The target was the bacterial toxin HicA.

Target sequence: MNIDGLKNPKNVKFEDLLKICIHYFGKPRITGSHHIFKTPWKGDPRINIQKDGKMAKPYQVKMVLRALEKLEEKHGS

Starting nanobody, numbered sequentially along its chain: QLQLVESGGGLVQAGGSMRLSCAASRNIDRLVIGWHRQAPGKQRELVAKILIGGTKYADSVKGRFTISRDNTKNTVYLQMNSLKVEDTAVYYCAAFDPSEAETYWGQGTQVTVSS

This is the structural model for those sequences.
Amino acid sequence: MNIDGLKNPKNVKFEDLLKICIHYFGKPRITGSHHIFKTPWKGDPRINIQKDGKMAKPYQVKMVLRALEKLEEKHGS
Amino acid sequence: QLQLVESGGGLVQAGGSMRLSCAASRNIDRLVIGWHRQAPGKQRELVAKILIGGTKYADSVKGRFTISRDNTKNTVYLQMNSLKVEDTAVYYCAAFDPSEAETYWGQGTQVTVSS
């Protein structure tokens, strides 16, 4: 799964972000337009993504990138 | 549920090389997976792990050990070169599945480095 594209948050398609989130965090809870993912930690960053046309919202892309970085720091050992 | 089985341990002379394998019972693509070791009388320590954006090594093994994965075989490897007596330990494979918030450990494999 290629995550380098998330470093350019204004140019991320929603479907690509959704695939990344499902891959790492599992199936979302869907409420209205929101796709909400559980994380293995309490509090921030939280993962909540929505479409903006074909694109993901840039702020939500940034939050997903923060979540992936957090997985690298302290989890899995 | 995830099972991890280590193999490849044994006796090796100082300066030698050894390759450990960790076979997983399912796909490892999303896992944060790596190797830990525990020497006699010491606490378990991280040796190497594969991250989403790269790899991480303990300072004591940098330049000598290389972690890699083969996702088609659901297997992670630890190539250990220039082995030292102080590398003697039980080596454990460990994996964290972020989608389940679960950590899994293997049974361990003994590595003994003789002078």

All structures and changes in binding described here were computed, not measured.

The first design carried F96L, in the binder's CDR3. In the starting sequence, which served as the first parent, F96 rested against target P40 and H75. The mutation was predicted to weaken affinity for HicA. No reliable bound arrangement emerged, so leucine's contacts were unknown, but it may have lacked the broad, flat face that phenylalanine offered those two rings.

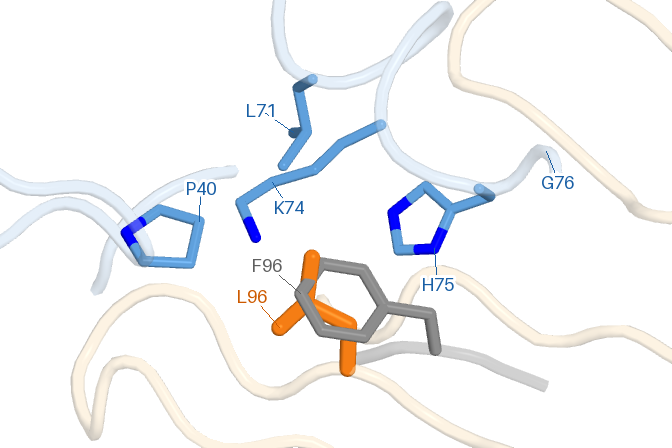
F96L, with the old side chain in gray, the new one in orange, and target P40, L71, K74, H75 and G76 in blue. Throughout, dashed lines are the polar contacts of just the one model drawn; only those that persist from model to model count as bonds in the text.

V32Y changed a CDR1 valine that only grazed target L71, H75 and G76. In modelled binding, the variant underperformed the parent. It could not be placed on the target with confidence. A rigid ring with a polar tip may have been a poor fit beside this helix.

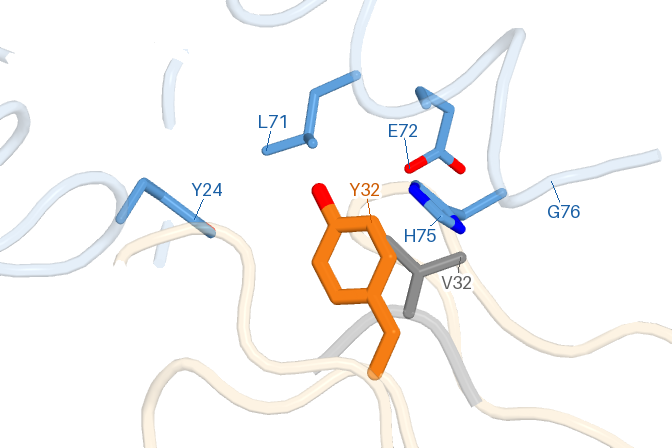
V32Y beside target Y24, L71, E72, H75 and G76.

F96S replaced the CDR3 ring lying against target P40 and H75 with serine. Of the two, parent and variant, the better predicted binder was the parent. The variant's position was uncertain, but so small and polar a side chain probably gave up most of the nonpolar packing.

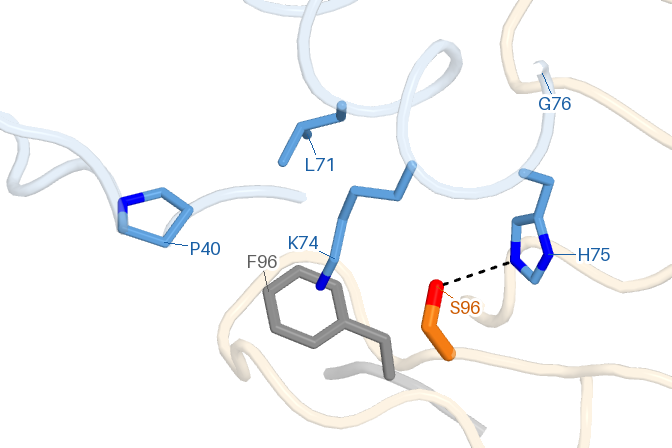
F96S with target P40, L71, K74, H75 and G76.

D29S altered a CDR1 aspartate in marginal contact with target H23. Owing to this mutation, the modelled complex weakened. There was no dependable structure to inspect, and the faint original contact did not explain the loss.

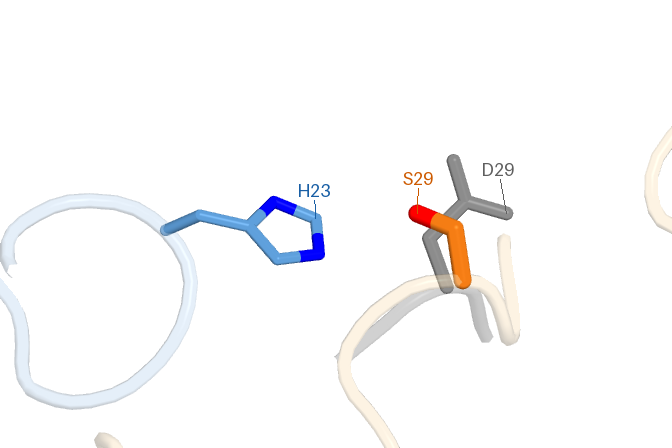
D29S next to target H23.

F96Y added a hydroxyl to the CDR3 ring that met target P40 and H75. The change lowered predicted affinity, and the binding geometry was left unresolved. Since tyrosine kept the ring, aromatic character alone seemed insufficient. Burying a hydroxyl is costly unless it finds a hydrogen-bond partner, which may have been the difficulty here.

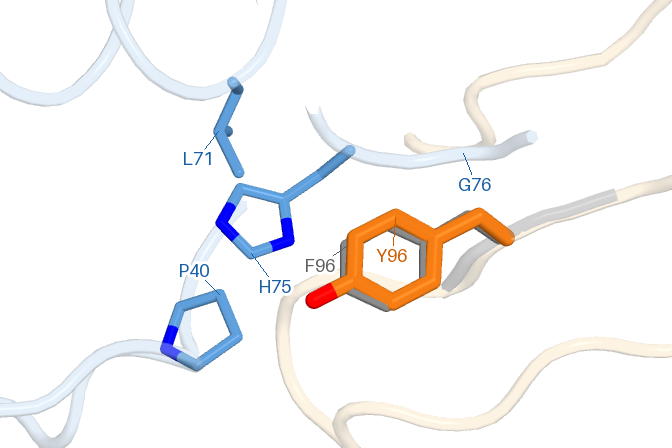
F96Y overlaid on the parent's pose, with target P40, L71, H75 and G76.

V32D put an aspartate in CDR1 where valine had brushed target L71, H75 and G76. The variant's computed binding fell short of the parent's, and no convincing complex formed. A carboxylate holds water tightly and would probably have gained little by shedding it beside a leucine.

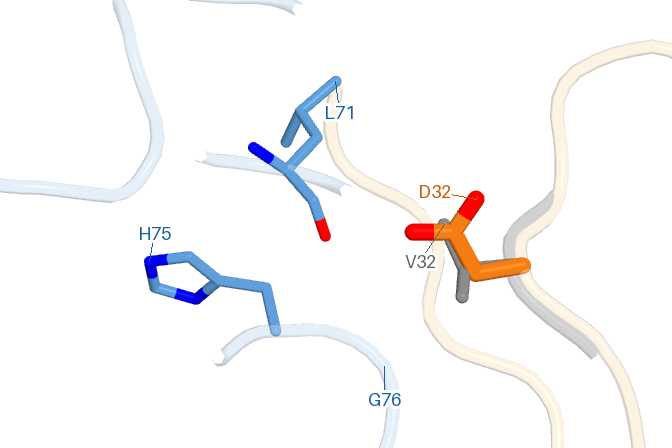
V32D overlaid on the parent's pose, with target L71, H75 and G76.

G53R gave a long, positive side chain to a CDR2 position whose glycine had made a backbone hydrogen bond to target E72. Between parent and variant, the prediction favored the variant, which became the new parent. R53 kept the backbone bond, added a salt bridge to E72 and lay against target I3. These gains apparently outweighed the nearby positive charge of target K7. Arginine can serve such a mixed surface because it has both a hydrocarbon stem and a charged tip.

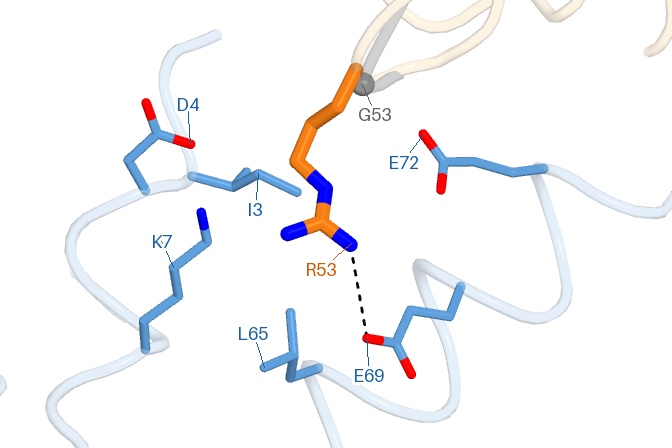
G53R among target I3, D4, K7, L65, E69 and E72.

L51M, made on the G53R parent, exchanged a CDR2 leucine that leaned on target E72. With this mutation, the complex was predicted to weaken. Methionine touched the same residue, so the contacts did not account for the difference, although its more flexible chain may have cost more to hold in place.

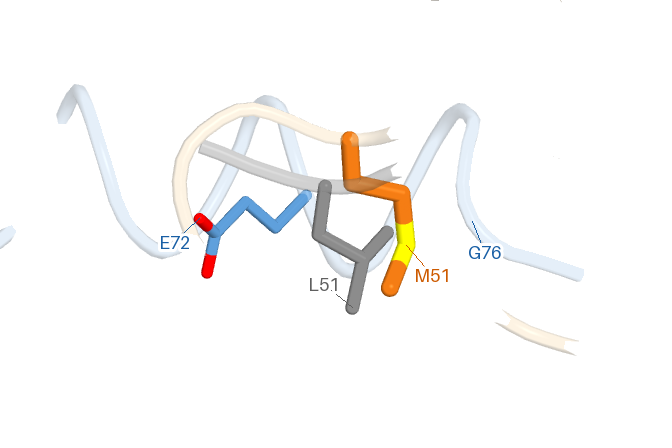
L51M with target E72 and G76.

P98A replaced a CDR3 proline that sat against target L71. The mutation improved predicted affinity and was carried forward with G53R. A98 retained L71 and also reached target F25 and P40, while binder K49 gained a hydrogen bond to the backbone of target E72. Proline restricts the backbone, and removing its ring may have let the loop settle a small methyl group into this nonpolar patch.

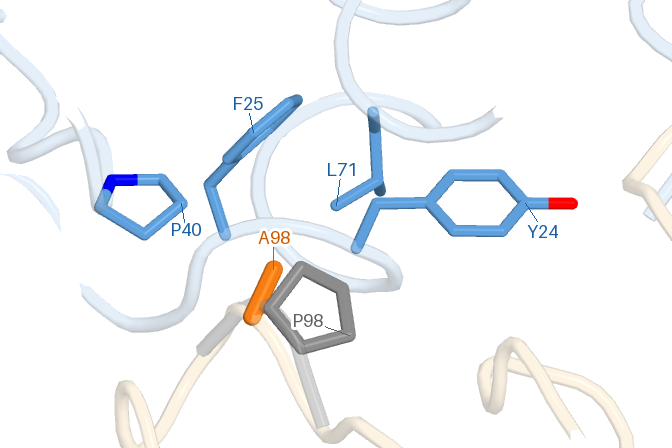
P98A with target Y24, F25, P40 and L71.

R53P changed the CDR2 arginine, which in the G53R+P98A parent touched target I3, lay near K7 and hydrogen-bonded to E72 through its backbone. The variant's predicted binding trailed the parent's by a wide margin, with no trustworthy placement on the target. Proline has neither a backbone NH nor a positive charge, so it probably forfeited the attraction to E72, and it may also have distorted the loop.

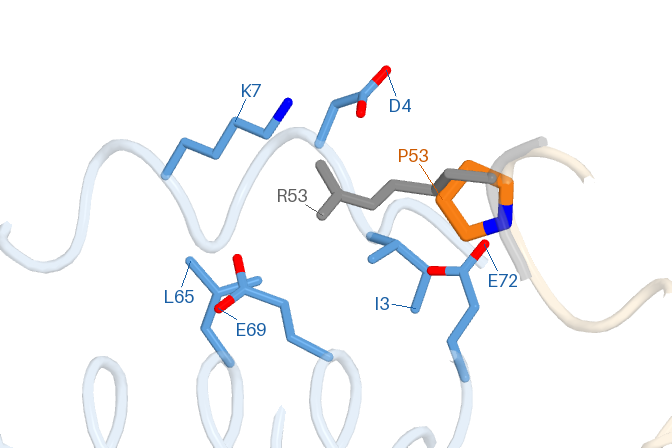
R53P among target I3, D4, K7, L65, E69 and E72.

F96S was tried again, now in a parent whose CDR3 phenylalanine contacted target P40 and L71. Of the two, the parent was expected to bind far better. The variant again had no well-defined bound structure, suggesting that the gains at binder positions 53 and 98 had not made the ring dispensable.

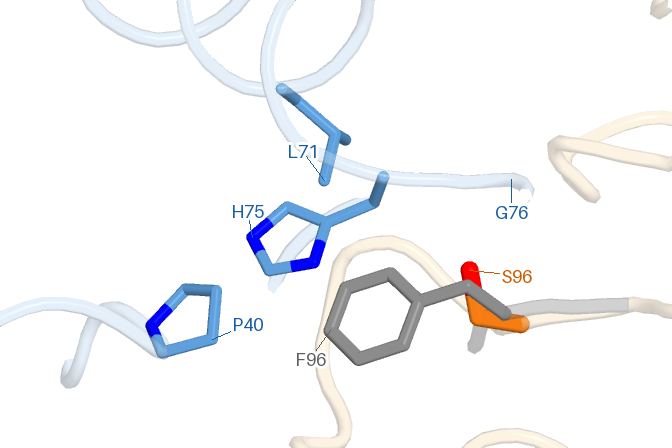
F96S overlaid on the parent's pose, with target P40, L71, H75 and G76.

L51D substituted aspartate for the CDR2 leucine resting on target E72. As a result, the computed complex weakened greatly. Its contacts could not be established, but a likely cause was the loss of leucine's packing, together with repulsion between the new carboxylate and that of E72.

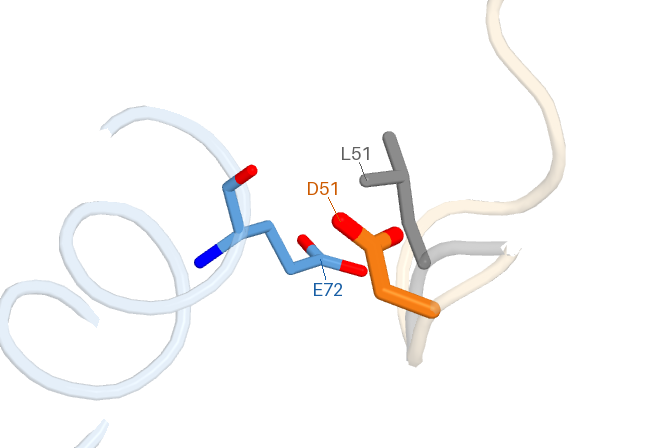
L51D overlaid on the parent's pose, with target E72.

V32L lengthened the CDR1 valine, which in this parent sat against target L71 and H75. The mutation greatly improved predicted affinity and joined G53R+P98A in the parent. L32 touched the same residues, but contacts shifted elsewhere. Binder L46 met target S77, binder L51 met target G76, and binder R53 regained its salt bridge to target E72. Meanwhile, binder D29 lost its hydrogen bond to the backbone of target M1, as well as its hydrogen bond and packing with target H23. Leucine's longer nonpolar reach may have filled the space better and reseated the binder along the helix, so the benefit need not have been purely local.

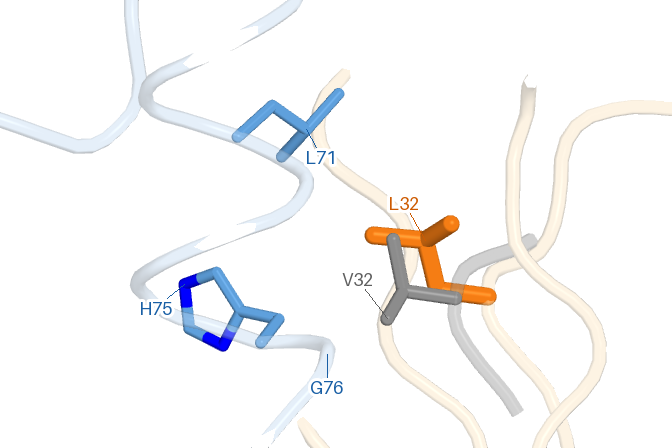
V32L with target L71, H75 and G76.

A98M extended the CDR3 alanine that nestled among target F25, P40 and L71. In modelled binding, the variant badly underperformed the parent, and it could not be positioned reliably. Methionine matched the nonpolar character of the patch, so its size was the more probable obstacle.

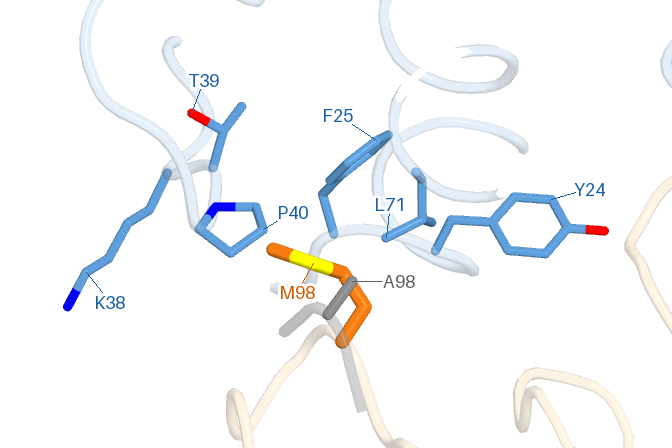
A98M with target Y24, F25, K38, T39, P40 and L71.

F96P put proline in place of the CDR3 phenylalanine, which by then spanned target P40, L71 and H75. Of the pair, the parent was by far the better predicted binder. No credible bound structure was obtained for the variant. Proline probably could not cover the same surface, and it may have bent the backbone at the base of the loop.

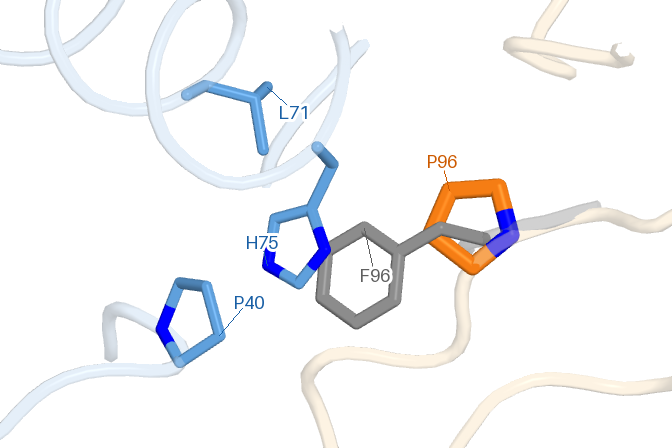
F96P overlaid on the parent's pose, with target P40, L71 and H75.

S99W replaced a CDR3 serine that touched target F25 and shared a backbone-to-backbone hydrogen bond with target Y24. The modelled complex stayed about as strong as before, and the parent was retained. W99 lay against target F25 and G26 and hydrogen-bonded to the backbones of I22 and H23 instead of Y24. Binder K49 moved its hydrogen bond from the backbone of target H75 to that of E72, while binder L46 and L51 lost touch with target S77 and G76, respectively. The gains and losses appeared to cancel.

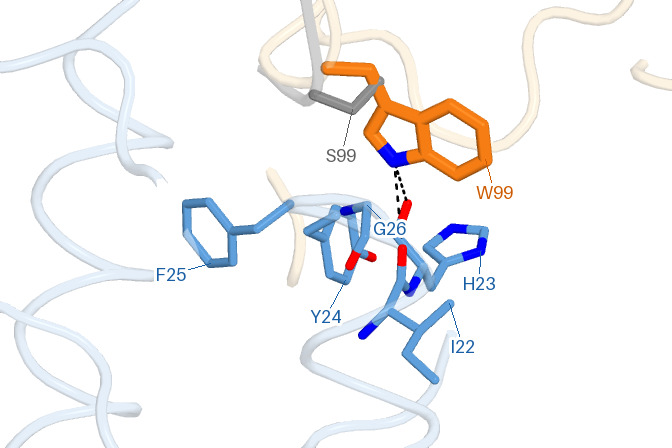
S99W with target I22, H23, Y24, F25 and G26.

The best design overall was V32L+G53R+P98A. It was predicted to bind far better than the starting nanobody, and its interface was modelled with confidence.

Final sequence: QLQLVESGGGLVQAGGSMRLSCAASRNIDRLLIGWHRQAPGKQRELVAKILIRGTKYADSVKGRFTISRDNTKNTVYLQMNSLKVEDTAVYYCAAFDASEAETYWGQGTQVTVSS

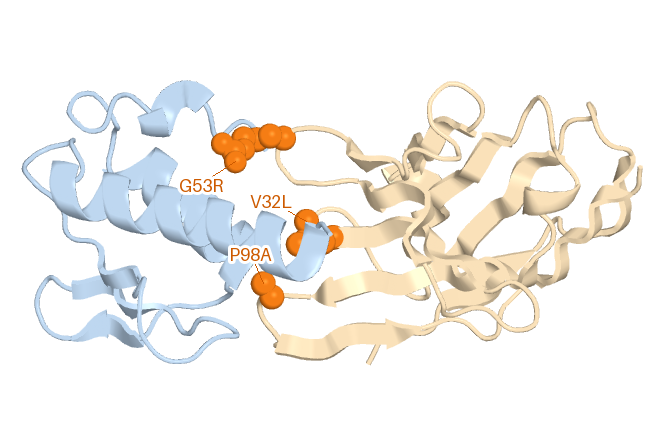
The whole final complex, with HicA in pale blue, the binder in pale orange, and the side chains of V32L+G53R+P98A as orange spheres.

Taken together, the predictions favored a binder that covered target F25, P40, L71 and H75 with nonpolar side chains of closely matched size. At binder position 96 that meant phenylalanine, which outranked leucine, serine, tyrosine and proline. Position 32 did best with leucine, whereas tyrosine and aspartate fell below valine. Position 98 preferred a small alanine to either proline or methionine. Position 99 was more tolerant, accepting serine or tryptophan with different contacts.

Around target E72, the predictions favored a CDR2 that combined packing with complementary charge. Leucine was preferred at binder position 51 and arginine at 53, where in the final model it formed salt bridges with target E69 and E72. The backbones of binder I52 and R53 both hydrogen-bonded to E72, and I52, which was never varied, also packed against target I3, Y24 and L68. The changes to avoid most, judged by predicted binding, were an acid at binder position 51, proline at 53, a long side chain at 98 and the loss of the phenylalanine ring at 96.